The target was a DUF1840 domain-containing protein from Thiotrichales: MIRFTSPAAASVSMFEKDAKALIRMMGHSGTIPSAIRTEDVATALQHLEAALKAEASQTDASNKQPPADAEPAVSTNVRAYPLLELLRAAVTTQKNVMWEKDTAFF

The starting design was a minibinder of 92 residues: SRVEQDLRAVLFLIRALERELAGYSREARRLAVELRRKVERTPLTSRDLDRIFDGLVELLEMLAKDPNLDDRVIERRIRDIIRLVEEAAAAN

A model of the two together, with the target as the first chain:
């Protein structure tokens, strides 16, 4: 589990595979743990929104993806929503965003 | 405040670094603790904190990219960051 934190919002946790994918969509290297400065959060949000929109547009062609990459029935956009809310709050209140491995079970 | 937020982010990264160094030299781990204590005790500007932040992110990326990174390289990088804190303290 990876936990995203910001002074702007409640923390968001997700499985490491999902977190790495979303962090890379934000335009970051994918390093865990790491952080994004206040001034960079708006750009990261824009990159994530664009990548998720692009992925949604490819859904028609990608509905038959191999089961090996099969996620739970919930789409990437739905999984990303809590992180999007955190990033939006951070942009609005001018706060940074950080992430690390969560020490919780599983 | 911007300074308080920047300080919180820097302290987060130092604590993350301490955890990543668990398999490395005792000196590297000691230097990370020393760095955290100096940052906590030193009045730092946002500009100072930006420099420290960059050094920390770069070191965390180096550790992630090279699982066999030399302890001496890590120790030197932490000492360089400590020097940034000490220079800021002297200037203020």
């Amino acid at each position: 589990m990876i936990r995203f934190t910001s002074p702007a919002a409640a923390s968001v946790s997700m499985f490491e595979k999902d977190a790495k994918a979303l962090i890379r969509m934000m335009g970051h290297s994918g390093t865990i743990p790491s952080a994004i400065r206040t001034e960079d959060v708006a750009t990261a949000l824009q990159h994530l929104e664009a990548a998720l929109k692009a992925e949604a547009s490819q859904t028609d062609a990608s509905n038959k993806q191999p089961p090996a990459d099969a996620e739970p029935a919930v789409s990437t956009n739905v999984r990303a929503y809590p992180l999007l809310e955190l990033l939006r709050a951070a942009v609005t209140t001018q706060k940074n965003v950080m992430w690390e491995k969560d020490t919780a079970f599983f | 405040s911007r300074v308080e937020q920047d300080l919180r982010a820097v302290l987060f990264l130092i604590r993350a670094l301490e955890r990543e160094l668990a398999g490395y030299s005792r000196e590297a781990r000691r230097l990370a603790v020393e760095l955290r204590r100096k940052v906590e005790r030193t009045p730092l500007t946002s500009r100072d904190l930006d420099r420290i932040f960059d050094g920390l992110v770069e070191l965390l990326e180096m550790l992630a990219k090279d699982p066999n990174l030399d302890d001496r390289v890590i120790e030197r990088r932490i000492r360089d960051i400590i020097r940034l804190v000490e220079e800021a303290a002297a200037a203020n």

The site on the target centred on two strand segments, S34 to I36 and M98 to E100, bordered by loop residues such as P33, R37 and N96. The binder approached it with helices 1 and 3. On helix 1, F12 lay against target M98, W99 and E100, while R2 and R19 formed salt bridges with target E39 and E100, respectively. On helix 3, D50, F53 and D54 gathered around target R37.

None of these binders was made or assayed, and all structures and binding effects are computed predictions. Each mutant was built from the best design so far, called the reference, and compared with it.

Judged against the starting design, F to Y at position 53 conferred diminished predicted binding. The phenylalanine had rested on target A35 and R37, whereas the mutant could not be placed on the target with confidence. Tyrosine differs only by a hydroxyl group, so this spot may have lacked the room or the hydrogen-bond partner that a hydroxyl needs.

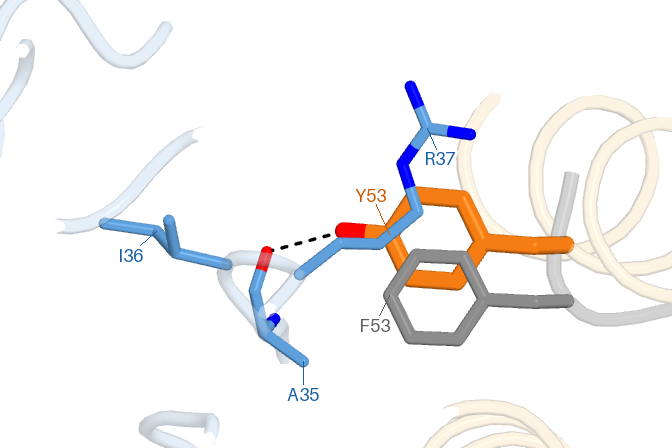
F to Y at binder position 53, with the old side chain in gray, the new one in orange and target A35, I36 and R37 in blue. In every panel, a dashed line is a polar contact in that particular model; the text counts only contacts that most of the models share.

Introducing F to Y at position 12 greatly lowered the predicted affinity. The packing on target M98, W99 and E100 gave way to an uncertain binding arrangement. Burying a hydroxyl means stripping away its water, a cost that this contact probably could not repay.

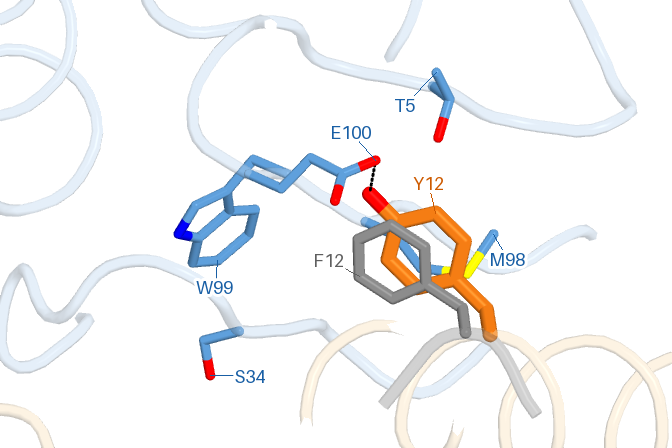
F to Y at binder position 12, with target T5, S34, M98, W99 and E100.

With R to M at position 8 and E to Y at position 61, the binder was predicted to bind more readily. On helix 1, R8 had only grazed target P7 and M98, whereas methionine packed against P7, a reasonable nonpolar match for a proline ring. On helix 3, position 61 moved its contact from target T31 to S29. This comparison alone could not assign the gain to either replacement, and both entered the new reference.

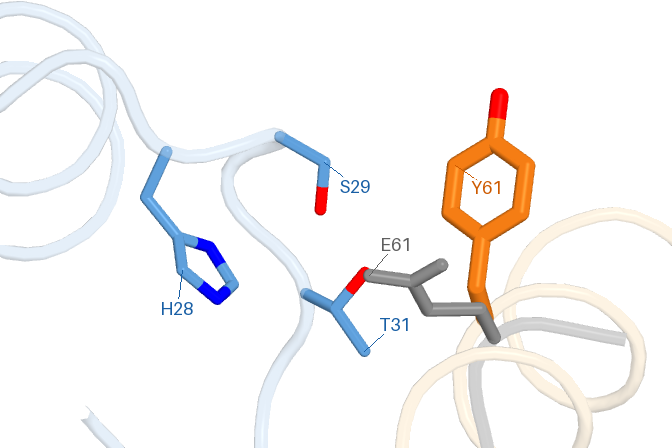
E to Y at binder position 61, with target H28, S29 and T31.

Compared with that reference, D to S at position 50 improved the modelled binding. Aspartate had formed a salt bridge with target R37, but it also lay near the negative charge of target E39. Serine hydrogen-bonded to R37 instead, and probably helped by holding the arginine without repelling the glutamate. S50 was carried forward with M8 and Y61.

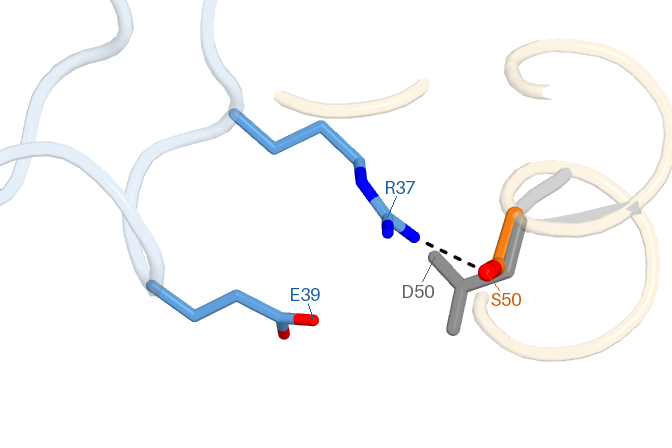
D to S at binder position 50, with target R37 and E39.

Introducing D to G at position 6 sharply reduced the expected affinity, and no reliable complex emerged. D6 had made only marginal contact with target R37, too little to explain the loss. Glycine makes a backbone more flexible and may have destabilized helix 1.

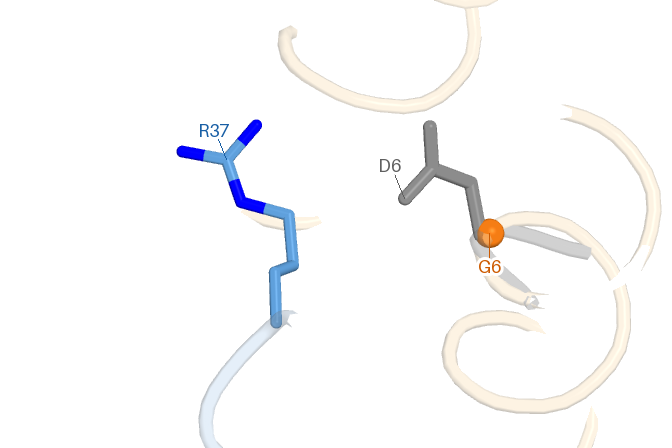
D to G at binder position 6, overlaid on the reference pose beside target R37.

Carrying A to M at position 9, the binder was predicted to bind about as before. The alanine on helix 1 had touched target N96, and methionine also reached A35, R37 and M98. Elsewhere, binder S50 gained a backbone hydrogen bond to R37, but binder Q5 lost a hydrogen bond to N96 and M8 left target P7. The gains and losses apparently cancelled, and A9 was kept.

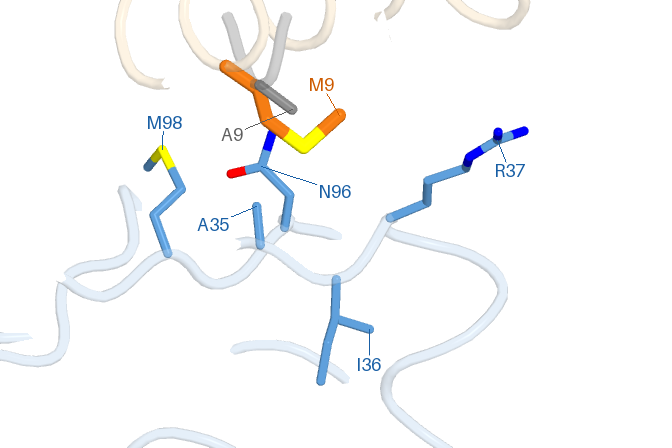
A to M at binder position 9, with target A35, I36, R37, N96 and M98.

Judged against the reference, Q to D at position 5 made little difference to computed binding. This helix 1 glutamine had packed on target K95 and hydrogen-bonded to target N96 through both side chain and backbone. Aspartate kept the packing and the backbone bond, exchanging the side-chain bonds for a salt bridge with K95. Binder D6 gained a hydrogen bond to N96, while M8 lost its contact with target P7. The trade seemed even, and Q5 stayed.

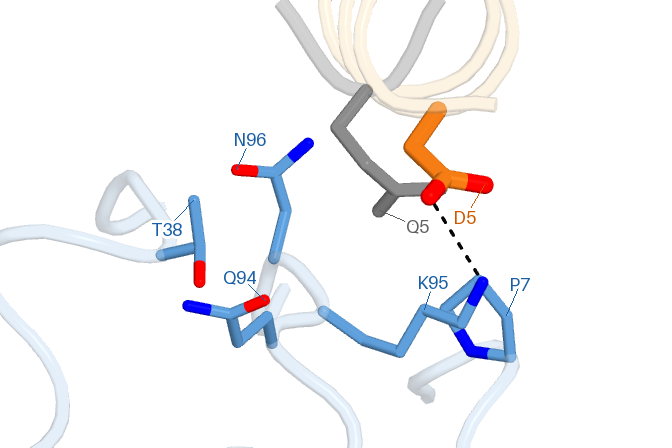
Q to D at binder position 5, with target P7, T38, Q94, K95 and N96.

Introducing S to Y at position 50 lowered the predicted affinity. Tyrosine lay against target R37 where serine had hydrogen-bonded to it, and the salt bridge between binder D54 and R37 disappeared. The bulky ring probably disturbed the polar contacts around the arginine.

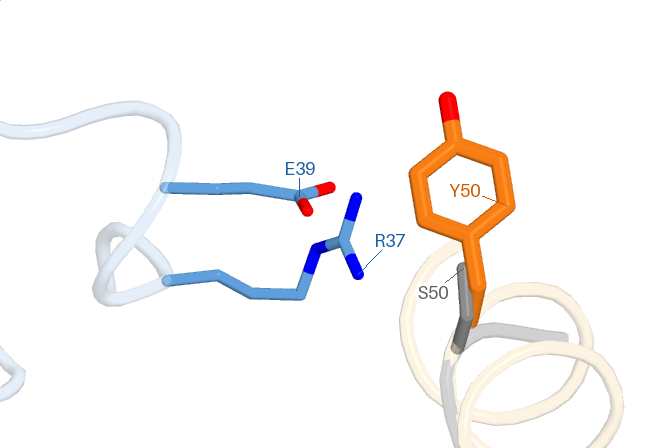
S to Y at binder position 50, with target R37 and E39.

With M to F at position 8, the binder was expected to bind less readily. Phenylalanine retained the contact with target P7 and added target M98, but binder Q5 lost its hydrogen bond to the backbone of target N96. A rigid ring may have been harder to accommodate than flexible methionine, at the expense of a neighbour one helical turn away.

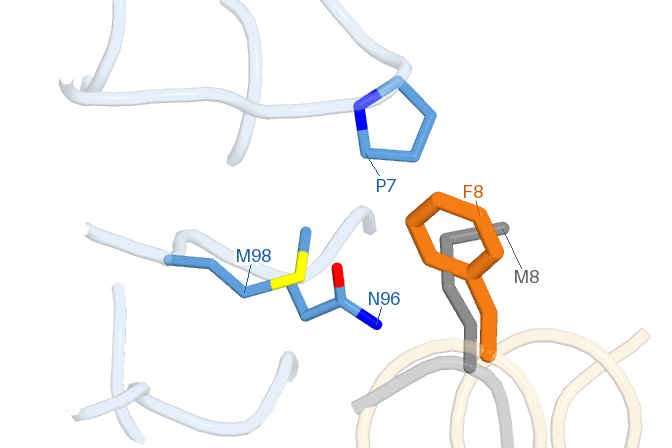
M to F at binder position 8, with target P7, N96 and M98.

Set against the reference, F to Y at both positions 12 and 53 greatly diminished predicted binding. F12 had lain on target M98 to E100 and F53 on target A35 to R37, and the double mutant had no dependable placement. Each replacement had been unfavorable alone, and there was no sign that one compensated for the other.

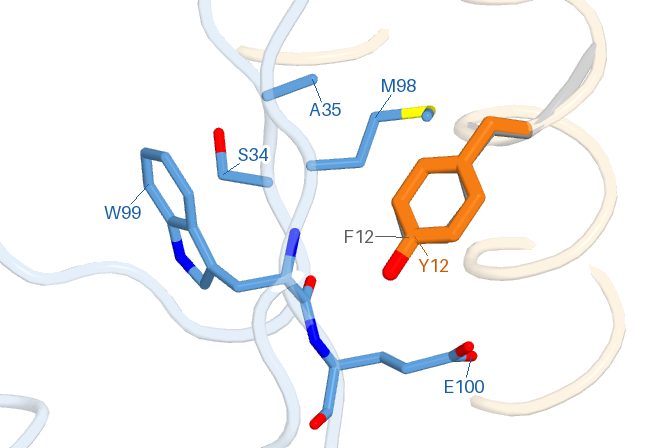
F to Y at binder position 12, overlaid on the reference pose with target S34, A35, M98, W99 and E100.

Introducing F to Y at position 53 alone, now in the reference containing M8, S50 and Y61, lowered the modelled affinity steeply. Phenylalanine had covered target A35, I36 and R37, and with tyrosine the complex was again uncertain. The replacements adopted elsewhere had evidently not made the hydroxyl acceptable.

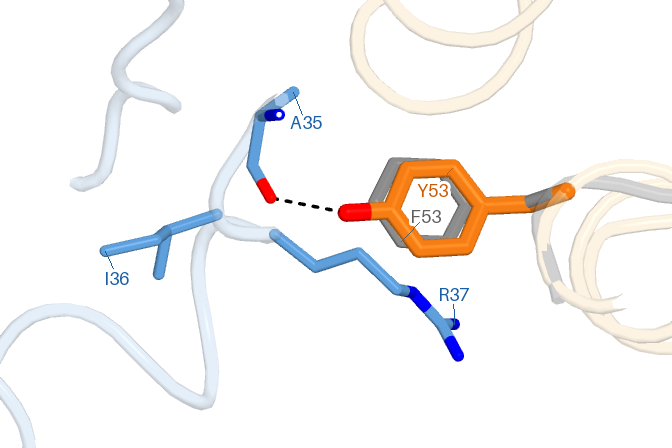
F to Y at binder position 53, with target A35, I36 and R37.

Bearing R to K at position 19, the binder was predicted to bind much as before. Lysine preserved the salt bridge from helix 1 to target E100, suggesting that either positive side chain could serve. The reference retained R19.

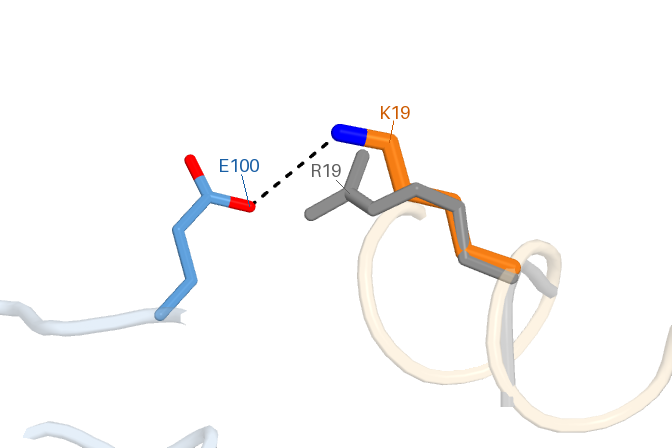
R to K at binder position 19, with target E100.

Relative to the reference, F to I at position 12 conferred far weaker computed binding. No trustworthy arrangement replaced the ring's contacts with target M98, W99 and E100. Isoleucine is nonpolar but shorter and branched, so hydrophobicity alone appeared insufficient. Taken with the tyrosine result, this pointed to a need for a flat ring without a polar tip.

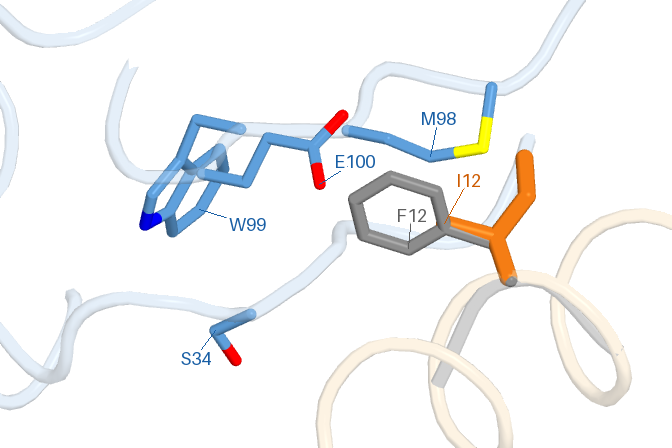
F to I at binder position 12, overlaid on the reference pose with target S34, M98, W99 and E100.

Introducing F to Q at position 53 together with L to S at position 60 greatly reduced the predicted affinity and left the binder's placement unresolved. F53 had packed across target A35 to R37, whereas L60 had only brushed target T31 and P33. Loss of the ring was a plausible cause, but serine could also have weakened helix 3, and the two effects could not be separated.

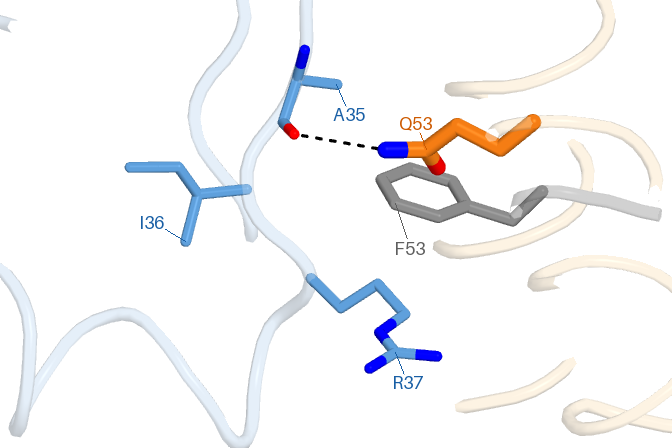
F to Q at binder position 53, with target A35, I36 and R37.

With F to W at position 53, the binder was expected to bind far less readily. Tryptophan still covered target A35, I36 and R37 and extended to N96, and binder S50 gained a backbone hydrogen bond to R37. However, binder Q5 exchanged some of its hydrogen bonding with N96 for packing, and M8 lost target P7. The larger ring may have displaced helix 1, although these changes only partly explained so large a loss.

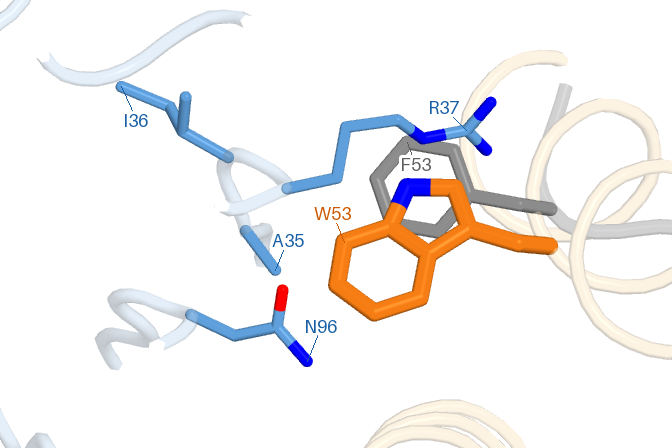
F to W at binder position 53, with target A35, I36, R37 and N96.

Judged against the reference, Y to E at position 61, a return to the starting residue, improved predicted binding. Tyrosine had leaned on target S29, whereas glutamate hydrogen-bonded to S29 and packed on target T31. A carboxylate probably suited this hydroxyl-bearing loop better, and the mutant became the reference. The result also suggested that M8 had supplied the gain when positions 8 and 61 changed together, although position 50 had since been altered.

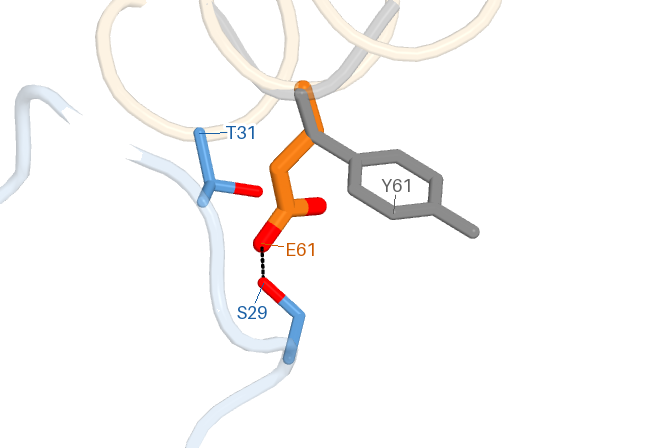
Y to E at binder position 61, with target S29 and T31.

Introducing V to S at position 57 kept the modelled affinity about level. Both side chains on helix 3 made only glancing contact with target S34. Binder E61 lost its hydrogen bond to target S29 at little apparent cost, so that bond alone probably did not explain the advantage of glutamate. V57 was retained.

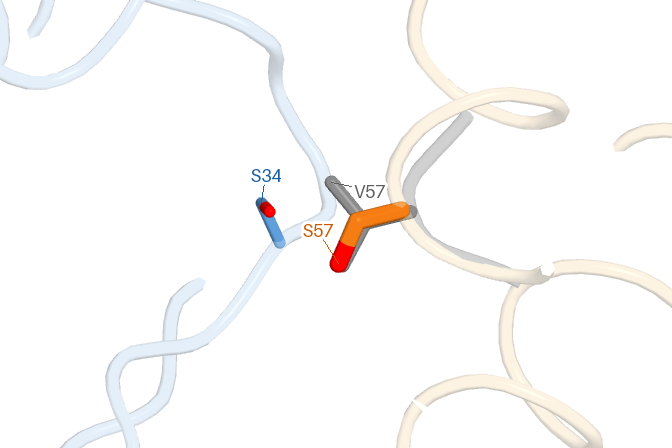
V to S at binder position 57, with target S34.

The best design overall differed from the start by R to M at position 8 and D to S at position 50. It was predicted to bind far better than the start, through a confidently modelled interface.

Its sequence was: SRVEQDLMAVLFLIRALERELAGYSREARRLAVELRRKVERTPLTSRDLSRIFDGLVELLEMLAKDPNLDDRVIERRIRDIIRLVEEAAAAN

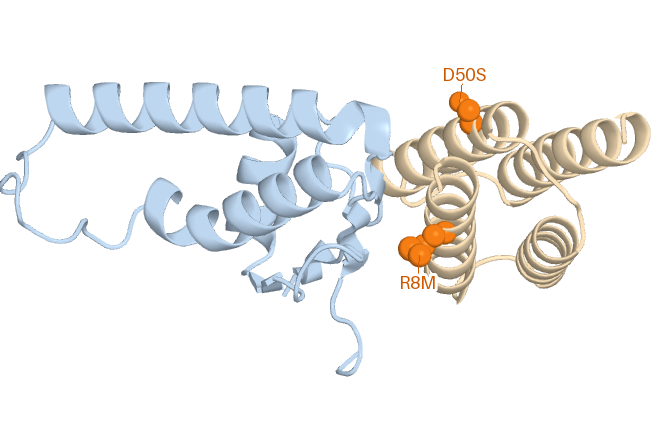
The final complex, with the target in pale blue, the binder in pale orange and the side chains that differ from the start as orange spheres.

The predictions favored a binder with phenylalanine on each of the target's strand segments, F12 against M98 to E100 and F53 against A35 and R37. Around these they favored a flexible nonpolar side chain at position 8 beside target P7, a small neutral hydrogen-bonding one at position 50 beside target R37, and glutamate over tyrosine at position 61. Position 5 accepted glutamine or aspartate beside target K95 and N96, and position 19 accepted arginine or lysine opposite target E100. The salt bridges from binder R2 and D54 to target E39 and R37, and the packing of binder L13, A16 and E20 along target P33 to A35, completed the interface, but those positions were never varied.

The predictions disfavored every replacement tried for either phenylalanine, as well as glycine at position 6, phenylalanine at position 8, and aspartate or tyrosine at position 50. Larger side chains that touched more of the target brought no predicted benefit where existing hydrogen bonds were lost in exchange.